Designing a minibinder for an Austwickia chelonae protein

The target is a glyoxalase/fosfomycin resistance/dioxygenase domain-containing protein from Austwickia chelonae.

Target sequence: MGVLFSPCLSFDGTCREAMEFYRDTFGGSLEFATFGQYGAVHGEGAERVLHSHLITCSGFVLTAVDSLESAGRPARPNGQLSLTGPRGEEMSGYLERLCDGGQIVEPFRSQPWGDEFGTVVDRYGVVWTINVGANDA

Starting binder: SKKQLRELERMRDEYLREFQEFTRREQKKIRENVDPGDKKAFAEAIEELRKALRAMLMQFLKRVQEYFENN

Here is the predicted structure of the unmutated complex.
Amino acid sequence: MGVLFSPCLSFDGTCREAMEFYRDTFGGSLEFATFGQYGAVHGEGAERVLHSHLITCSGFVLTAVDSLESAGRPARPNGQLSLTGPRGEEMSGYLERLCDGGQIVEPFRSQPWGDEFGTVVDRYGVVWTINVGANDA
Amino acid sequence: SKKQLRELERMRDEYLREFQEFTRREQKKIRENVDPGDKKAFAEAIEELRKALRAMLMQFLKRVQEYFENN
């Protein structure tokens, strides 16, 4: 238990919109800190997100930031995120909402091991792998 | 300034590491000590985590404010 892993998403100015979308998708409480709130930036760029976090009703935590080009670095690429859970309206709803404005990359299909699995890229470019039924056994 | 923004990004990266470590430890405690089927107890634990994470954010904001007041 000495090594921990927690994802942090990175965006180029769309972090607030993306995190609001995730809060609407997953439910929960969303907190933001912007560059402008703390006197760091006035005018252009002040609304970019310095840090945000969503704690969902299911108990997982998602963090996200906007990159700040003033440091000469573009937004870092996001990896794939994975959602695994039981069959039901909750998981189906997540898939449906994540697909809204996005693109299905791997159609949601039954797999040889008995689960249903699909992959979607949402409207903000984040890749979600969704596995349903992992707990049915 | 560019120098100040670079320092802010360093401060944010340090804060993110602290946030992620705290979150993982607290989520581990919840998983080990709280039955998710006991919906009241689970919701209370999530609310306590929410308060703690907000407090961490406020503490980070205070450090950021102090930096810009002194620089």
């Amino acid at each position: 238990m000495g090594v921990l892993f927690s994802p942090c998403l990175s965006f180029d100015g769309t972090c607030r919109e993306a995190m609001e979308f995730y809060r609407d998708t997953f439910g929960g409480s969303l907190e933001f800190a912007t560059f402008g709130q703390y006197g760091a930036v006035h005018g252009e760029g002040a609304e970019r997100v310095l840090h945000s976090h969503l704690i969902t009703c299911s108990g997982f935590v998602l963090t996200a930031v906007d990159s700040l080009e003033s440091a000469g670095r573009p937004a870092r690429p996001n990896g794939q995120l994975s959602l695994t859970g039981p069959r039901g309206e909750e998981m189906s709803g997540y898939l449906e909402r994540l697909c809204d404005g996005g693109q299905i990359v791997e159609p949601f299909r039954s797999q040889p091991w008995g689960d249903e699995f699909g992959t979607v890229v949402d409207r903000y470019g984040v890749v979600w792998t969704i596995n349903v039924g992992a707990n049915d056994a | 300034s560019k120098k100040q923004l670079r320092e802010l990004e360093r401060m944010r990266d340090e804060y993110l590491r602290e946030f992620q470590e705290f979150t993982r430890r607290e989520q581990k405690k919840i998983r080990e000590n709280v039955d998710p089927g006991d919906k009241k107890a689970f919701a209370e634990a999530i609310e306590e985590l929410r308060k703690a994470l907000r407090a961490m954010l406020m503490q980070f904001l205070k450090r950021v404010q102090e930096y810009f007041e002194n620089n």

All structures and binding outcomes here are computed predictions, not measurements.

1. True or false: editing the binder's leucine 5 to methionine, glutamine 27 to alanine and phenylalanine 42 to histidine changes predicted binding very little? False; it deteriorates sharply. Met5 trades target Leu68 and Ser70 for Val41, Ala27 loses a hydrogen bond to target Gly59's backbone, and His42 leaves target Ser58. The starting design remains the parent, the best so far.

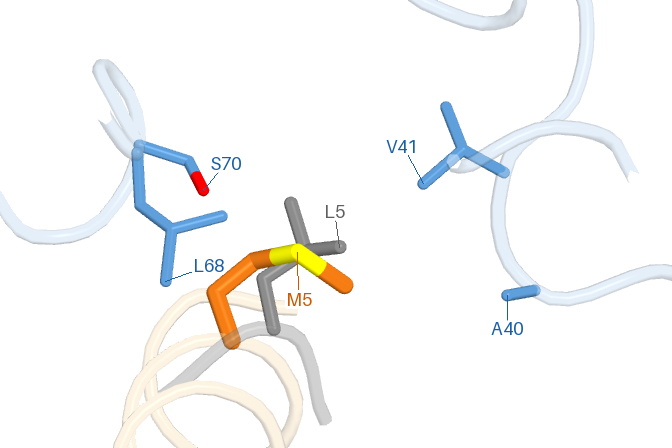
Leucine 5 to methionine near target Val41, Leu68 and Ser70, with the old side chain gray, the new orange and target residues blue. The close-ups each come from a single predicted structure, whose polar contacts are dashed; the text counts only contacts that most of the models share.

2. How do aspartate 13 to glutamate, leucine 57 to phenylalanine and glutamine 65 to lysine rate for predicted binding? Beneficial, most likely. In the second helix, Leu57 only grazes target Glu31, Phe32, Ala33, His51 and His53, whereas Phe57 rests against all five. Its ring plausibly fills spare room on these strands, though Lys65 also gains target Tyr38 and Glu13 brushes target Arg76. All three edits carry forward.

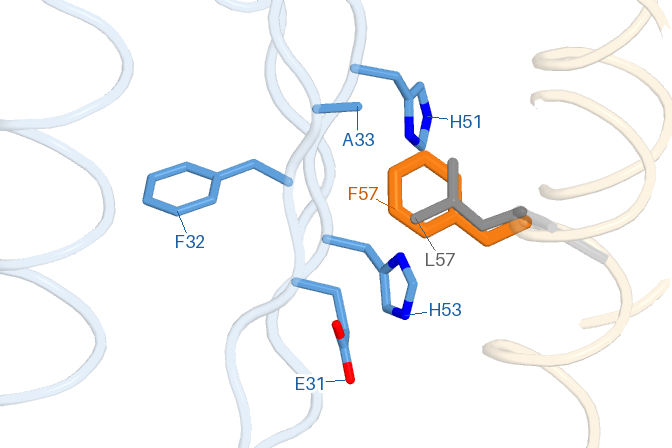
Leucine 57 to phenylalanine beside target Glu31, Phe32, Ala33, His51 and His53.

3. Is predicted binding worse or better with arginine 12 to isoleucine and arginine 54 to lysine? Far worse, with no reliable pose. The parent's Arg12 hydrogen-bonds to the backbone of target Leu50 and Asp66, which isoleucine's side chain cannot do. Lysine keeps the charge behind Arg54's salt bridge to target Glu31, but has less reach.

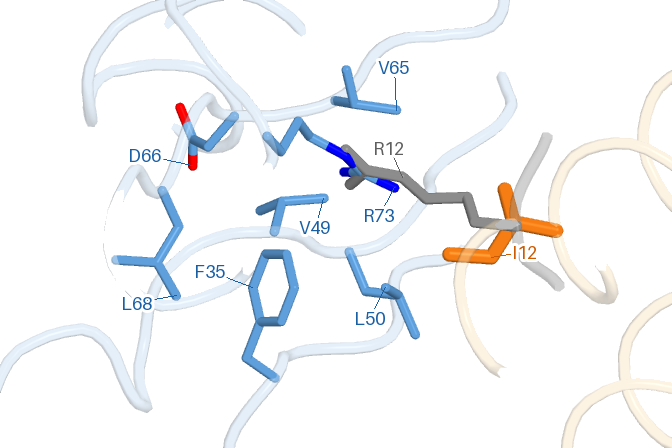
Arginine 12 to isoleucine near target Leu50, Val65 and Asp66.

4. Do tyrosine 15 to histidine and glutamine 20 to glutamate leave predicted binding much the same? No; it improves. In the first helix, His15 keeps tyrosine's contact with target His51 and adds a hydrogen bond, a plausible benefit. Glu20 lies against target Ser6 without glutamine's backbone hydrogen bond. Both edits join the parent.

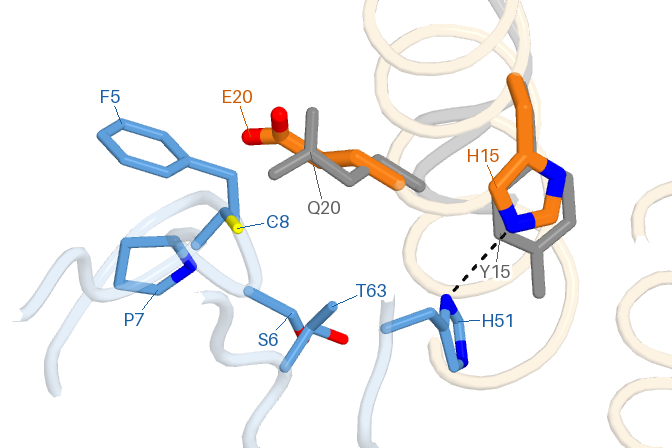
Tyrosine 15 to histidine and glutamine 20 to glutamate near target His51 and Ser6.

5. How should arginine 12 to isoleucine, glutamine 27 to alanine and arginine 50 to asparagine be rated? Very harmful to predicted binding, leaving no dependable pose. The first two edits remove side chains that hydrogen-bond to the target's backbone, while the third shortens one resting on target Ile55. The recurring edits look suspect, but neither is tested alone.

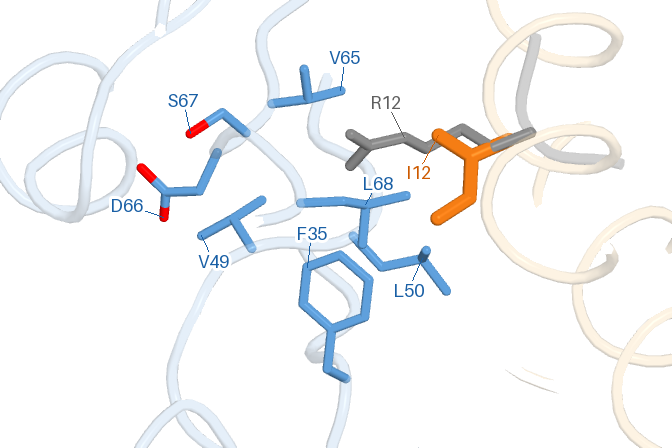
Arginine 12 to isoleucine near target Val49, Leu50 and Asp66, overlaid on the parent's pose.

6. Does predicted binding fall or rise with glutamine 27 to tryptophan, arginine 54 to asparagine and phenylalanine 68 to tryptophan? It falls steeply. The binder docks differently, with Trp27 against target Phe35, Tyr38 and Val41 instead of bonding to Gly59. Asn54 loses the salt bridge and Trp68 leaves target Ala40. The lost polar contacts may have helped orient the helices.

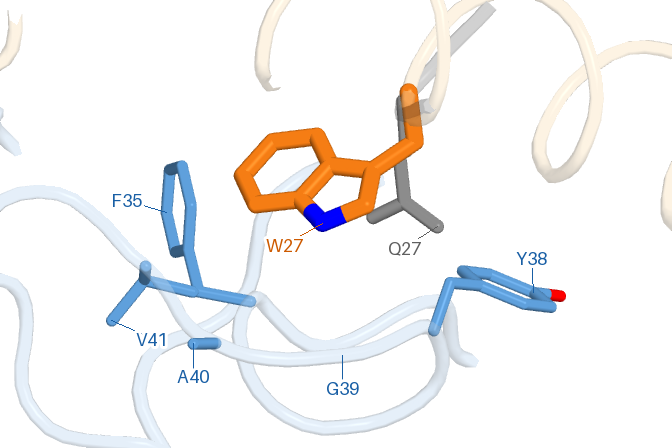
Glutamine 27 to tryptophan near target Phe35, Tyr38 and Val41, with the parent overlaid on the variant's pose.

7. True or false: glutamate 20 to serine and leucine 61 to alanine hardly alter predicted binding? False; it weakens, although Ser20 gains a hydrogen bond to target Ser6's backbone. The smaller Ala61 keeps target Tyr38 but no longer reaches Ala33, and the binder's Phe57 loses target Glu31.

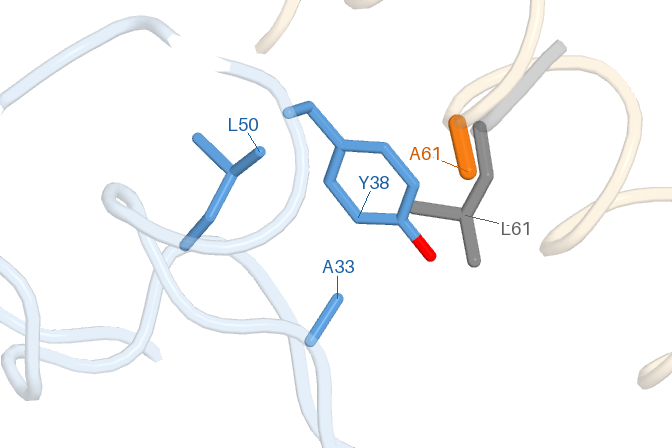
Leucine 61 to alanine beside target Ala33 and Tyr38.

8. How do phenylalanine 42 to isoleucine and leucine 61 to alanine rate for predicted binding? Neutral, most likely, so the parent stays. Ile42 leaves target Ser58, but the binder's Ile46 picks it up. Ala61 again loses target Ala33, here without apparent cost, which points toward Ser20 as the trouble in step 7.

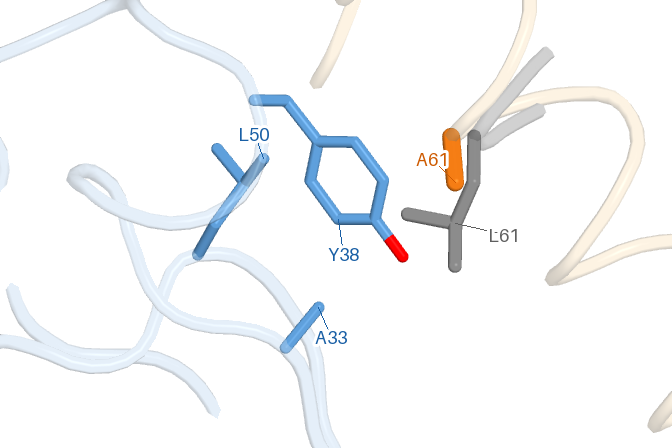
Leucine 61 to alanine near target Ala33, Tyr38 and Leu50.

9. Is predicted binding worse or better with histidine 15 to threonine, phenylalanine 42 to valine and phenylalanine 57 to tyrosine? Much worse. Thr15 loses target His51 and Val42 loses target Ser58. Tyr57 hydrogen-bonds to the backbone of target Phe32, Ala33 and His51, but packs only against His51 and His53. Those bonds may not repay burying a hydroxyl and losing His15's bond.

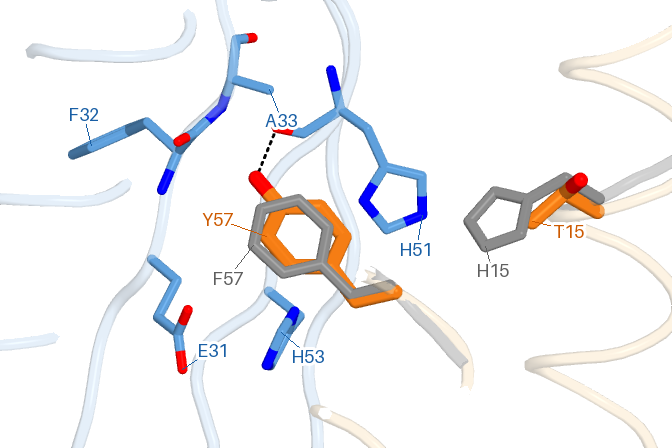
Histidine 15 to threonine and phenylalanine 57 to tyrosine near target Phe32, Ala33, His51 and His53.

10. Do leucine 16 to proline, arginine 24 to lysine and phenylalanine 42 to tyrosine make little difference to predicted binding? No; it drops drastically, and no credible pose emerges. Leu16 sits against target Cys8 and Val65, and proline here probably disrupts the first helix. The other edits are conservative: Arg24 merely brushes target Leu4 and Phe5, and Phe42 touches target Ser58.

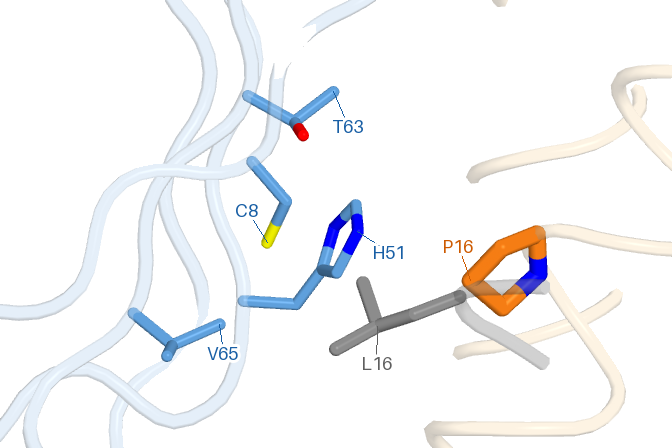
Leucine 16 to proline near target Cys8 and Val65.

11. How should glutamate 13 to alanine, glutamate 20 to glutamine and lysine 65 to glutamine be rated? Probably harmful to predicted binding. Position 13 has no stable contact either way, Gln65 keeps target Tyr38, and Gln20 regains the bond to target Ser6's backbone. These contacts do not explain the decline, though all three edits remove a charge.

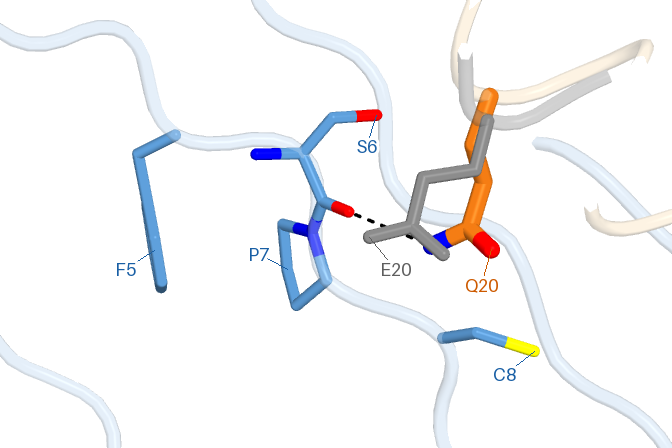
Glutamate 20 to glutamine beside target Ser6.

12. Does predicted binding fall or rise with glutamate 20 to arginine and threonine 23 to leucine? It falls a long way. Arg20 reverses the charge and loses target Ser6, while the bulkier Leu23 keeps threonine's contact with target Val61. Steps 7 and 11 also cast suspicion on replacing Glu20, but crowding by Leu23 is possible.

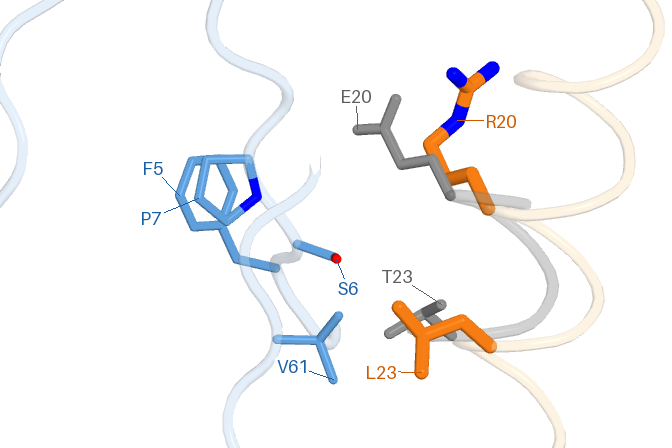
Glutamate 20 to arginine and threonine 23 to leucine near target Ser6 and Val61.

13. True or false: glutamate 9 to phenylalanine, arginine 12 to proline and leucine 61 to isoleucine barely change predicted binding? False; it deteriorates severely, with no trustworthy pose. Proline cannot make Arg12's bonds to target Val49, Leu50 and Asp66, and may kink the helix. That probably outweighs changing Glu9, beside target Leu68, or Leu61, beside target Ala33 and Tyr38.

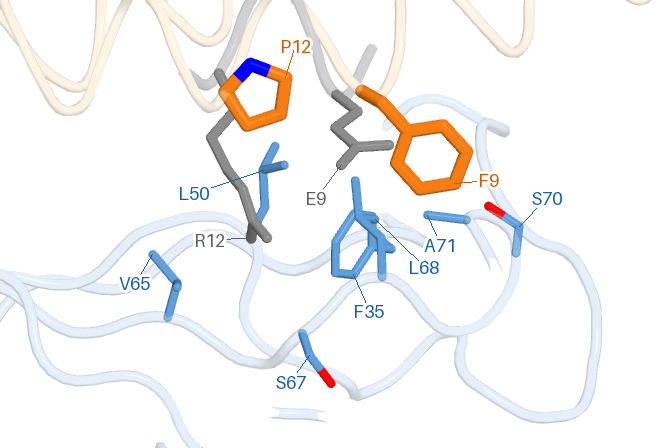
Glutamate 9 to phenylalanine and arginine 12 to proline near target Leu50, Val65 and Leu68, overlaid on the parent's pose.

14. How do phenylalanine 19 to valine and leucine 61 to phenylalanine rate for predicted binding? Very harmful, most likely. Val19 gives up the ring's contacts with target His51 and His53 and only skims Thr63. Phe61 adds target Leu50 and His51 to Ala33 and Tyr38. A gap at 19, crowding at 61 or both could be responsible.

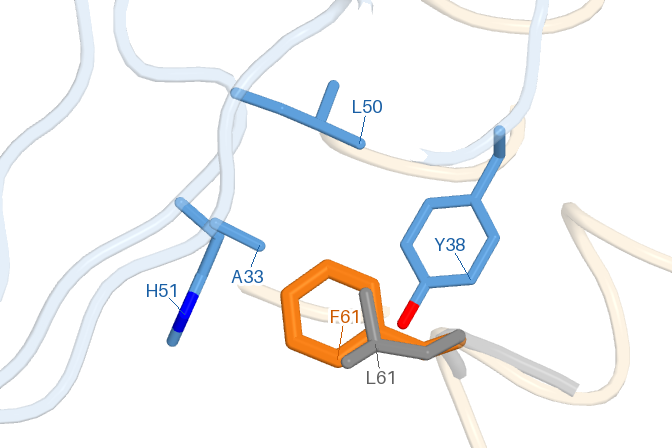
Leucine 61 to phenylalanine among target Ala33, Tyr38, Leu50 and His51.

15. Is predicted binding worse or better with phenylalanine 42 to glutamine and leucine 61 to methionine? Neither; it is about unchanged, and the parent stays. Flexible, nonpolar Met61 preserves leucine's contacts with target Ala33 and Tyr38. The binder's Ile46 again takes over target Ser58, suggesting that the ring at 42 is dispensable.

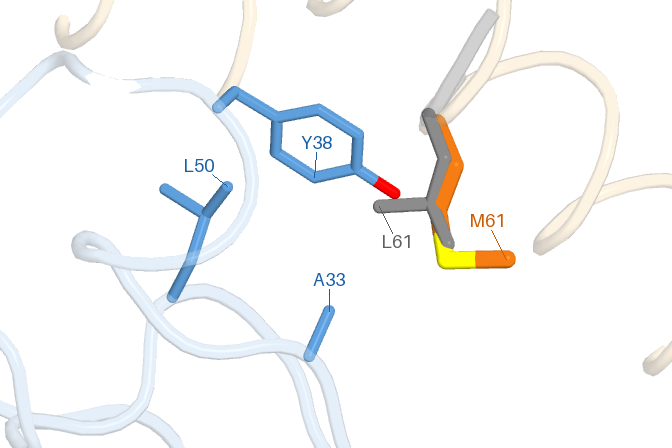
Leucine 61 to methionine beside target Ala33 and Tyr38.

16. Do glutamate 9 to phenylalanine and phenylalanine 19 to isoleucine leave predicted binding much the same? Yes, and neither is kept. Phe9 exchanges target Leu68 for Phe35, Ala71 and Arg73. Ile19 loses both target histidines, though the binder's Leu16 picks up His51. The binder's Arg12 loses its bond to target Asp66 and nears the like-charged Arg73. Gains and losses may cancel.

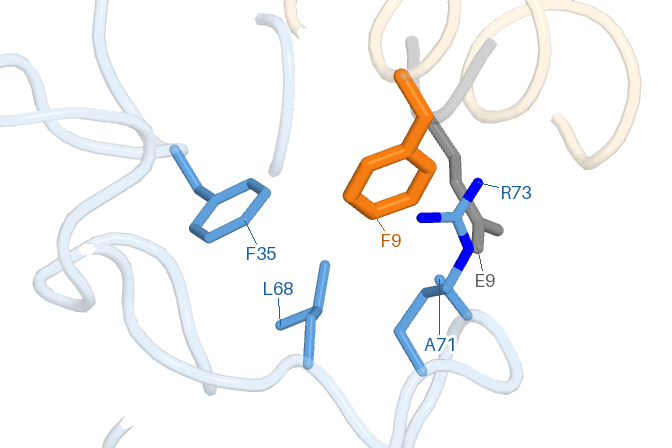
Glutamate 9 to phenylalanine near target Phe35, Leu68, Ala71 and Arg73.

17. How should glutamine 27 to tyrosine, arginine 50 to methionine and leucine 61 to glutamine be rated? Very harmful to predicted binding. The pose changes: Tyr27 abandons target Gly59 for Phe35 and Tyr38, Met50 moves from target Ile55 to Leu50, and Gln61 from target Ala33 and Tyr38 to Val61. As in step 6, an aromatic ring at 27 may favor another orientation.

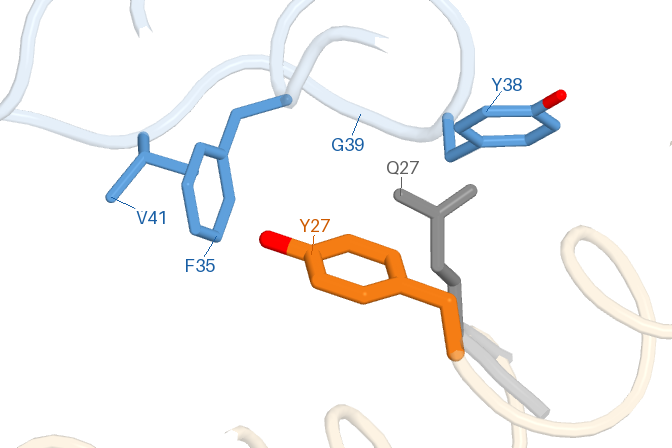
Glutamine 27 to tyrosine near target Phe35 and Tyr38, with the parent overlaid on the variant's pose.

The best design comes from step 4 and also carries the edits of step 2. It has a confidently modelled interface and is predicted to bind far better than the start.

Final binder: SKKQLRELERMREEHLREFEEFTRREQKKIRENVDPGDKKAFAEAIEELRKALRAMFMQFLKRVKEYFENN

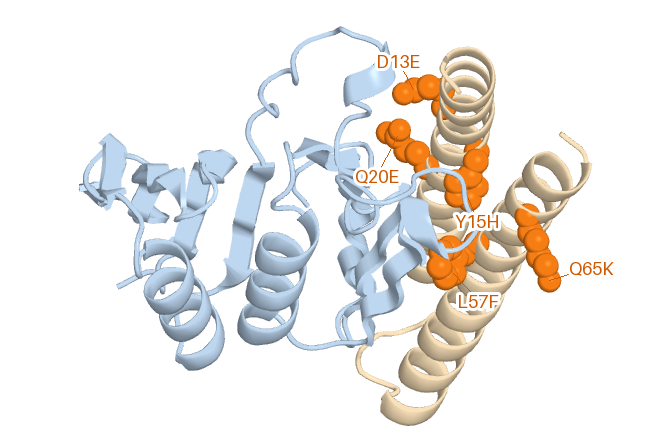
The final complex, with the target pale blue, the binder pale orange and side chains differing from the start as orange spheres.

What does this target want from a binder? The predictions favor nonpolar packing across its strands, held in place by polar contacts, although edits made in groups leave each residue's share uncertain. In the binder's first helix, they favor Arg12 bonding to the backbone of target Val49, Leu50 and Asp66, His15 bonding to target His51, and Gln27 bonding to target Gly59. Leu16 supplies packing against target Cys8 and Val65, and glutamate appears preferred at 20 for reasons the contacts leave unclear.

In the second helix, they favor Phe57 filling the space by target Ala33, His51 and His53, Arg54 pairing with target Glu31, and a small or medium nonpolar residue at 61 against target Tyr38. Position 42 looks tolerant. The predictions argue against replacing Arg12 or Gln27, putting proline in the first helix, or assuming that an extra hydrogen bond or a larger ring must help.